Interviewer: How does a nanobody cover a hydrophobic patch with acidic side chains at its edge? That is the problem at this site on a Halobacterial output domain-containing protein, from Halobacteriales.

The target sequence is: MEIESTAENGDSNSTYVFDISQHMLDGEVCTGIALALSEVVERDPAQMTPLSSVVDCDALQLFFRTRRYGDLRDDVSVSFPYDVYEVTVRSSGRMLVHG

The starting nanobody, numbered sequentially rather than by an antibody scheme, is: EVQLVESGGGVVQPGGSLRLSCAASGFNNPNSSTYWYRQAAGIERELIASIANHVDHIYVDSVKGRFTISRDNSENTMYLQMNSLRAEDTGLYYCAKKLKNRGDGGVQSDSPPPVWGQGTLVTVSS

Backbone model:
């Protein structure tokens, strides 16, 4: 995963950028989201709020399923809160964590 | 017999509102995950909103803030309140509901919901 941040030392607000496209292609979108979140909160996964208690992971899989006969629409995105963060996931696999 | 019936579609001007209903019958668990899809002409059905127990409702961002999914468990009915409608919202709207476990946990984990209604048509035109 690639990390980009718009915050530096002294800022209380940052935006992190991840590429979870491989997990999305593998049908493991929530795994990709959880791994990306673990890099933002810098905690053991066992100490993190379970993603499945915040969002319906089966629904996320359905939101990002590939279309059968056409170009994927790269303008589909879904946003939800996680702890103090706002998470945005796009059909391209680009994921933003703002908090 | 499991059955979903959508209603509430119609013709509306841009900026207008509609409330869609989805009446469900024959489901073992009224709280199972429930979905709204829409299908524009020439496009596959797209999931636009979902409701499940114990988690926040999810919307695609193109409808977030304009559409609200809700549920009345006492009536086994789900709703989609659509505000600030746009021409691109035109299409057939379907509700779908996850087949619930028959007490043994056998739920399709990575399939689309297998139960669909017939759809209700929403036309947004000036």
């Amino acid at each position: 995963m690639e990390i980009e941040s718009t915050a530096e030392n002294g800022d209380s607000n940052s935006t992190y950028v991840f590429d979870i496209s491989q997990h999305m292609l593998d049908g493991e979108v929530c795994t990709g989201i959880a791994l990306a979140l673990s890099e933002v909160v810098e905690r053991d996964p066992a100490q993190m709020t379970p993603l499945s208690s915040v969002v319906d992971c089966d629904a996320l899989q359905l939101f990002f399923r590939t279309r059968r006969y056409g170009d994927l629409r790269d303008d589909v995105s879904v946003s939800f809160p996680y702890d103090v963060y706002e998470v945005t996931v796009r059909s391209s696999g680009r994921m933003l964590v703002h908090g | 017999e499991v059955q979903l019936v959508e209603s509430g579609g119609g013709v509306v001007q841009p900026g207008g509102s509609l409330r869609l209903s989805c009446a469900a019958s024959g489901f073992n668990n009224p709280n199972s995950s429930t979905y709204w899809y829409r299908q524009a002409a020439g496009i596959e059905r797209e999931l636009i909103a979902s409701i499940a127990n114990h988690v926040d409702h999810i919307y695609v961002d193109s409808v977030k803030g304009r559409f609200t999914i809700s549920r009345d468990n006492s009536e086994n009915t789900m709703y989609l309140q659509m505000n600030s409608l746009r021409a691109e919202d035109t299409g057939l709207y379907y509700c779908a509901k996850k087949l619930k476990n028959r007490g043994d946990g056998g739920v399709q984990s990575d399939s689309p919901p297998p139960v669909w209604g017939q759809g209700t048509l929403v036309t947004v035109s000036s």

Designer: Every structure and outcome here is a computational prediction, and none comes from an assay. The site combines target V55, A59, L60, L62, F63 and F80 with acidic D56 and D58, beside a strand carrying S77 and S79.

Interviewer: What does I58L, in the binder's CDR2, do?

Designer: Predicted affinity increases greatly, making this the current lead. Isoleucine lies against target V55, D56 and F63; leucine keeps V55 and F63 but trades D56 for L60 and F80. Branching farther from the backbone probably lets it settle deeper among the hydrophobic side chains.

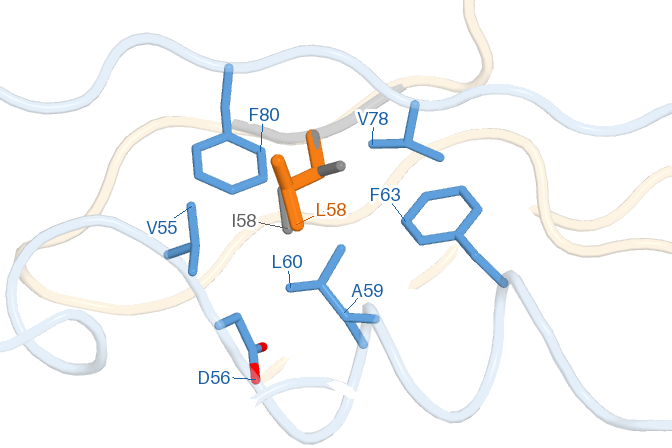
Binder I58L, with the old side chain gray, the new one orange and target residues, including V55, L60, F63 and F80, blue. Here and below, any dashes link polar atoms that lie close in one sampled model; the text follows the consensus of the predictions, so the two can differ.

Interviewer: What about Y35K, A52H, L58I and P112E together?

Designer: That design ranks far worse. In the lead, binder Y35 covers target A59 and L62, binder A52 meets target D56, and L58 fills the hydrophobic patch, while P112 has no stable contact. No reliable pose emerges, so the new contacts are unknown.

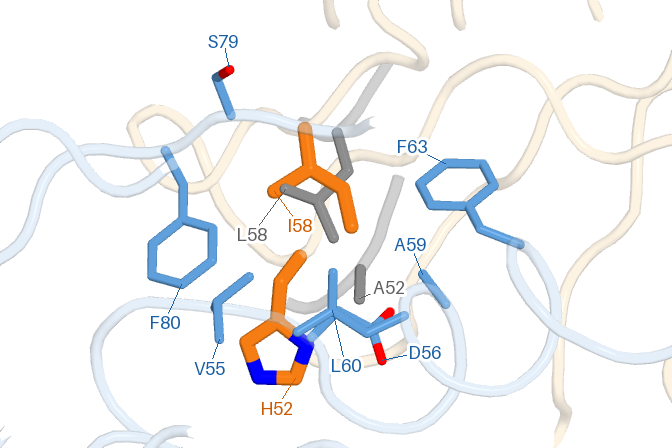
Binder L58I and A52H near target V55, D56, L60 and F63.

Interviewer: And V55G, in CDR2?

Designer: It is a poorer predicted binder. The valine rests along target residues S53 through D56, whereas glycine makes no lasting contact. Lost packing, perhaps with a looser loop, is the likely cost.

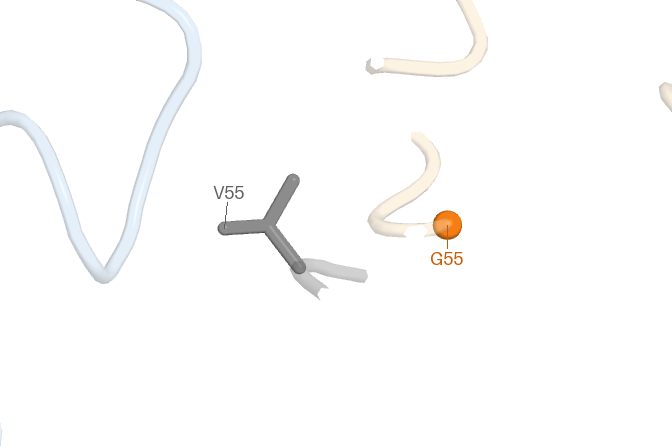
Binder V55G, with the old binder overlaid on the new pose and no target residue near enough to draw.

Interviewer: Suppose V55G comes with S109M, S111E and P112G in CDR3?

Designer: Predicted affinity decreases relative to the lead. Binder M109 only grazes target D58, and positions 111 and 112 stay unengaged. Nothing appears to replace the valine's lost packing.

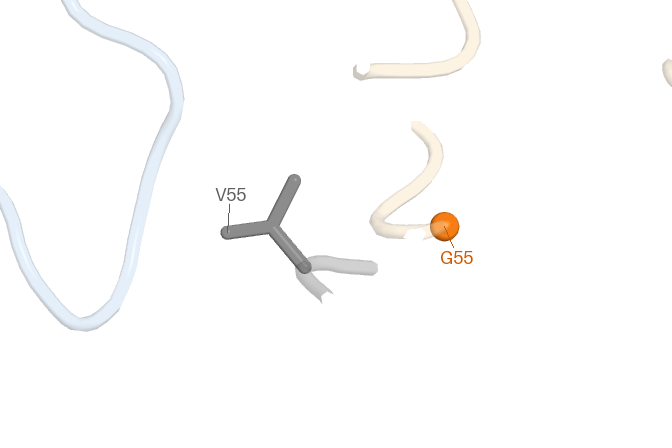
Binder V55G in this combination, with the old binder overlaid on the new pose and no target residue in range.

Interviewer: What does S111E do alone?

Designer: It ranks about the same and is not kept. The serine has no regular partner, and glutamate lands near the similarly charged target D58. Any repulsion seems too weak to matter.

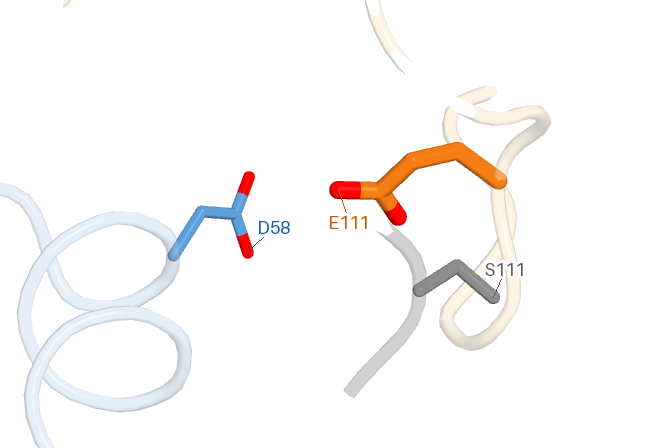
Binder S111E and target D58, with the old binder overlaid on the new pose.

Interviewer: How about N31S, V55G, G105T and S109M?

Designer: This design ranks worse. Binder positions 31, 105 and 109 lack stable contacts before and after. Glycine again removes the valine's packing, the likeliest cause, and binder L58 also loses target F80.

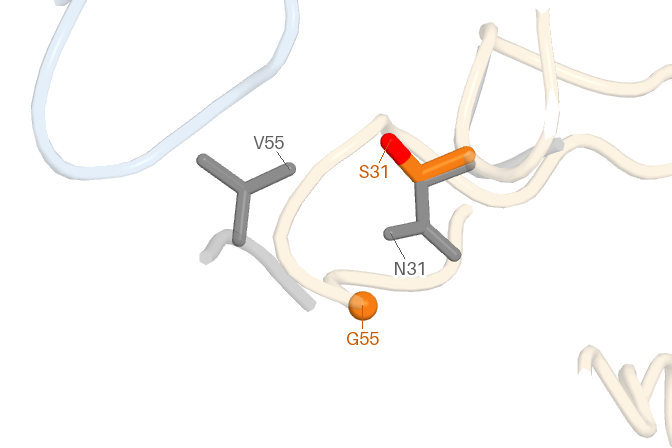
Binder V55G and N31S, with the old binder overlaid on the new pose and no target residue in range.

Interviewer: What happens with Y35W, in CDR1?

Designer: Predicted affinity decreases. Tyrosine covers target A59 and L62, but tryptophan holds only L62, while binder L47 picks up A59. The larger ring may fit this helical surface less well.

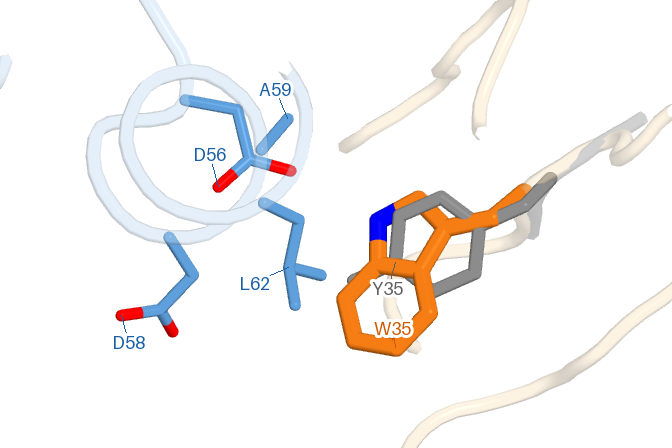
Binder Y35W beside target D56, D58, A59 and L62.

Interviewer: And S109M by itself?

Designer: Predicted affinity is essentially unchanged, so the lead stays. Neither side chain engages the target consistently, which suggests the added hydrophobic surface has nothing to cover.

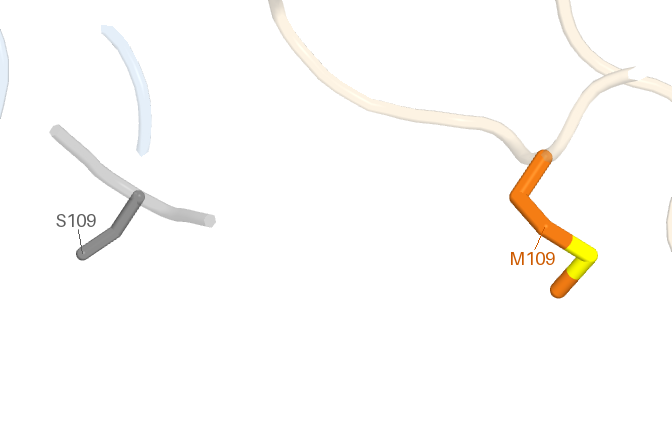
Binder S109M, with the old binder overlaid on the new pose and no target residue in range.

Interviewer: What about V107S, also in CDR3?

Designer: It ranks about level and is not carried forward. Neither residue holds a target contact. Elsewhere, binder D56 gains a backbone hydrogen bond with target V54, without evident benefit.

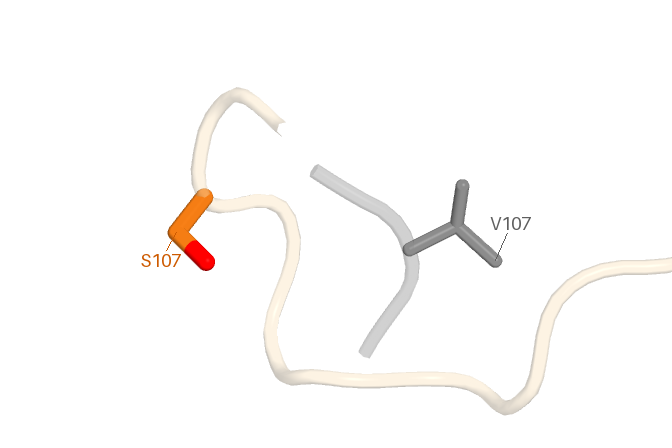
Binder V107S, with the old binder overlaid on the new pose and no target residue in range.

Interviewer: How do S50K, D56N, L58I and S109R fare?

Designer: They make a far poorer predicted binder. In the lead, binder S50 brushes target A59 and F63, binder D56 skims target V54 and P81, and S109 is free. The variant cannot be placed reliably. Undoing the leucine probably hurts, and lysine may crowd the patch, but neither is isolated here.

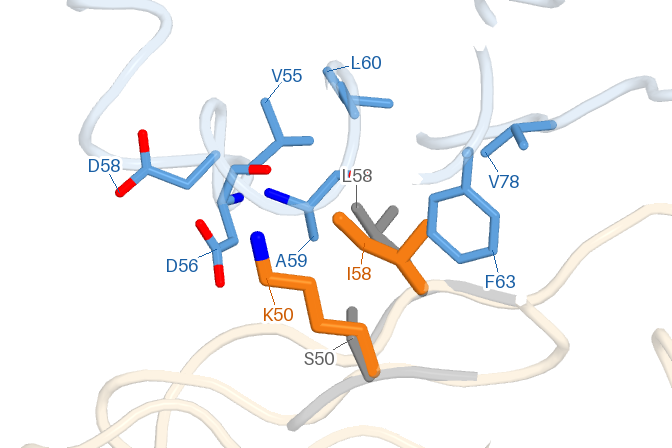
Binder L58I and S50K, overlaid on the earlier pose, near target A59, L60 and F63.

Interviewer: What does V55H do?

Designer: It ranks worse. Histidine hydrogen-bonds to the backbone of target S52 and still touches target V55 and D56, but gives up the valine's packing against S53 and V54. Binder L58 also loses target F80. The new bond apparently cannot repay the poorer fit.

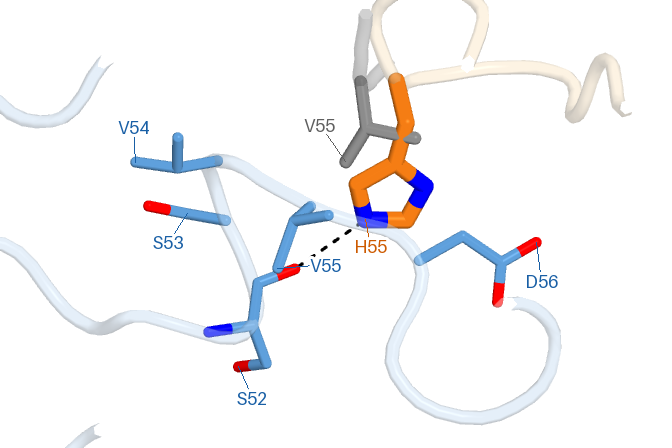
Binder V55H along target S52 through D56.

Interviewer: And Y35P, S50T, L58V and P112W?

Designer: Predicted affinity decreases sharply, and there is no dependable pose to inspect. The changes remove the ring covering target A59 and L62 and shorten the side chain reaching L60 and F80. Either could be costly, as could proline's constraint on the backbone.

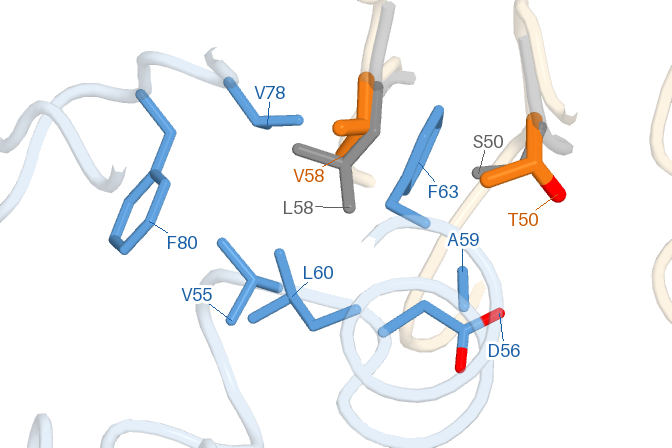
Binder L58V and S50T, overlaid on the earlier pose, near target A59, L60, F63 and F80.

Interviewer: What about S50I, L58N, K98Y and D110Q?

Designer: The design ranks far worse, with its placement uncertain. Polar asparagine replaces the leucine in the hydrophobic patch, and tyrosine cannot reproduce the salt bridge from binder K98, in CDR3, to target D58. Both are plausible causes, though the changes cannot be separated.

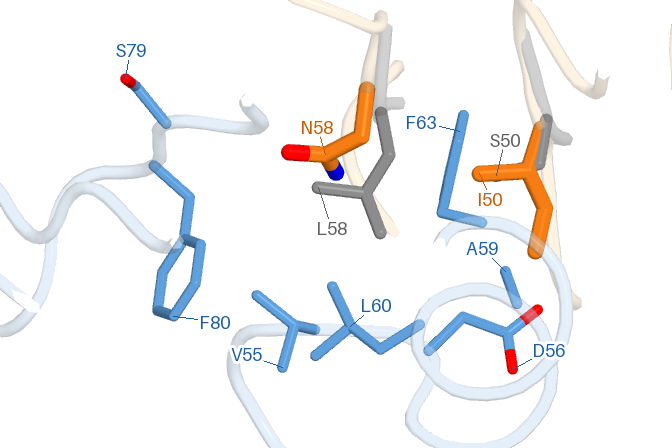
Binder L58N and S50I, overlaid on the earlier pose, near target A59, L60, F63 and F80.

Interviewer: And L58F alone?

Designer: It is a much poorer predicted binder. Leucine's fit against target V55, L60, F63 and F80 gives way to no convincing pose. Hydrophobicity alone seems insufficient, and the rigid ring may be too bulky.

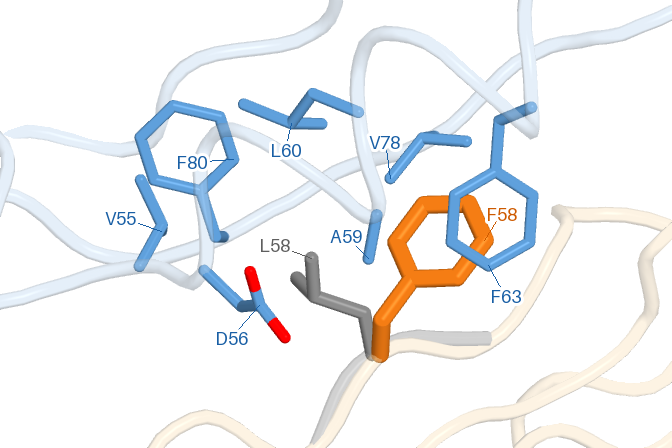
Binder L58F among target V55, L60, F63 and F80.

Interviewer: What happens with S33R, in CDR1?

Designer: Predicted affinity decreases greatly. Serine hydrogen-bonds to target D56, while arginine forms salt bridges with target D56 and D58. However, binder A52 loses its packing and binder K98 its salt bridge, so arginine may be displacing useful neighbours.

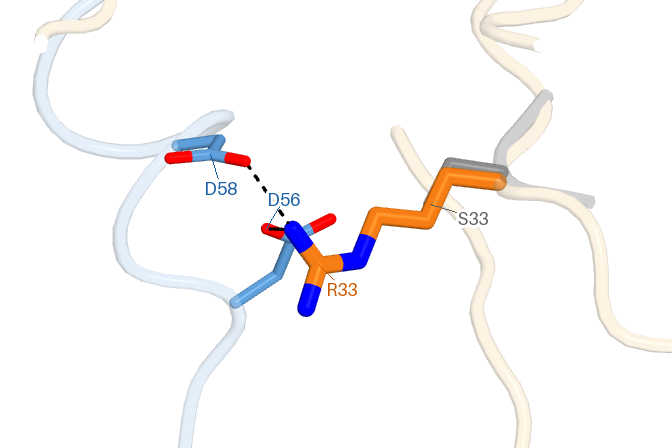
Binder S33R beside target D56 and D58.

Interviewer: How about P113M, in CDR3?

Designer: The ranking hardly moves, and the lead stays. Neither proline nor methionine makes a persistent target contact.

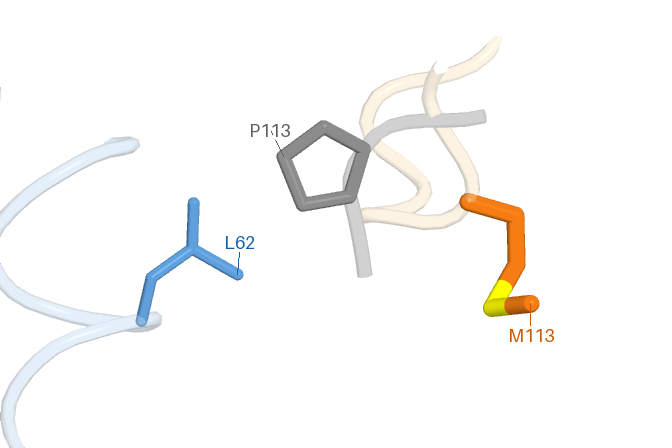
Binder P113M with target L62.

Interviewer: And S33D, D110N, S111E and P114L together?

Designer: This is a better predicted binder, and it becomes the current lead. The contacts do not explain why. Aspartate replaces a hydrogen bond to target D56 with a nearby like charge, and the CDR3 positions have no stable contacts before or after. All four changes carry forward, but none can take individual credit.

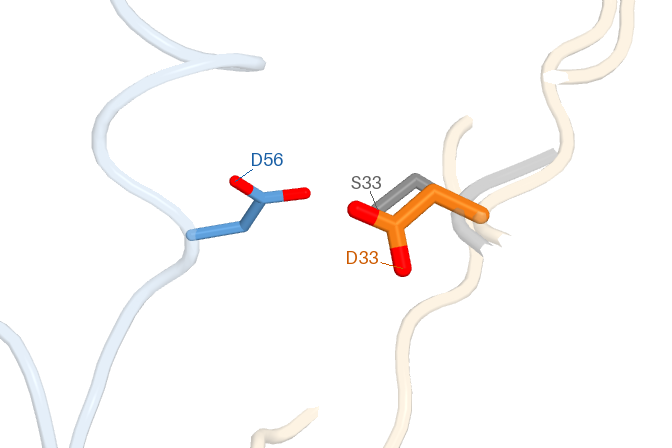
Binder S33D beside target D56.

Interviewer: From there, what do A52R, V55K, L58W and K98H do?

Designer: That design ranks far worse and has no trustworthy pose. Long, charged side chains replace compact ones lying against target D56, tryptophan replaces the closely fitted leucine, and the lysine paired with target D58 disappears. Crowding and lost charge pairing may both contribute.

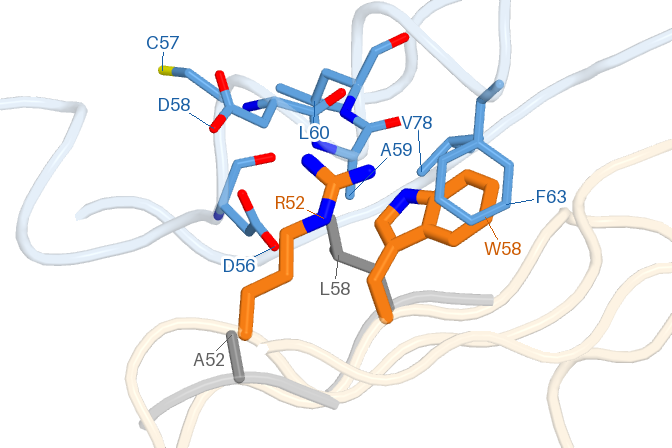
Binder L58W and A52R near target D56, D58, L60 and F63.

Interviewer: What does V107S do in the current lead?

Designer: Predicted affinity stays about the same, and the change is not kept. Again, neither valine nor serine has a lasting target partner.

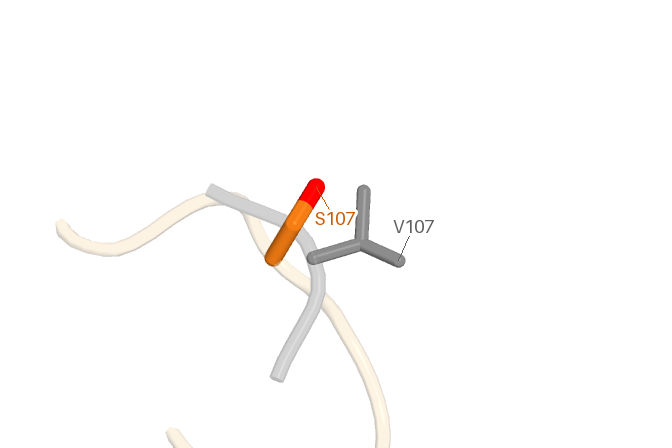
Binder V107S, with no target residue near enough to draw.

Interviewer: Which design is best overall?

Designer: The one carrying I58L, S33D, D110N, S111E and P114L. It ranks far better than the start, with a moderately confident predicted interface.

Its sequence is: EVQLVESGGGVVQPGGSLRLSCAASGFNNPNSDTYWYRQAAGIERELIASIANHVDHLYVDSVKGRFTISRDNSENTMYLQMNSLRAEDTGLYYCAKKLKNRGDGGVQSNEPPLVWGQGTLVTVSS

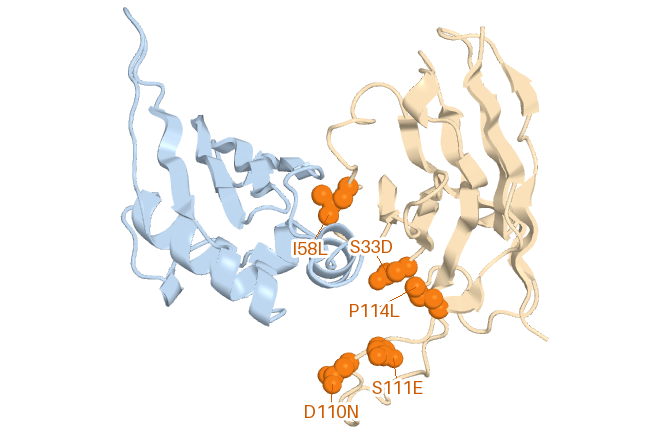
The whole final complex, with the target pale blue, the binder pale orange and side chains differing from the start as orange spheres.

Interviewer: So what does this target want from a binder?

Designer: The predictions favor closely fitted hydrophobic side chains: leucine at binder position 58 against target V55, L60, F63 and F80, valine at 55 along target S53 through D56, and tyrosine at 35 over target A59 and L62. The best design also keeps a small A52, and K98 paired with target D58, though neither is varied alone. In the binder's unvaried framework, L47 and V60 cover target F63, D61 hydrogen-bonds to target S77 and S79, and K64 pairs with target E86.

They disfavor isoleucine or phenylalanine at binder position 58, glycine or histidine at 55, tryptophan at 35 and arginine at 33. Single changes at 107, 109, 111 and 113 make little difference. Above all, they favor preserving the packing over adding a hydrogen bond or salt bridge that disturbs it.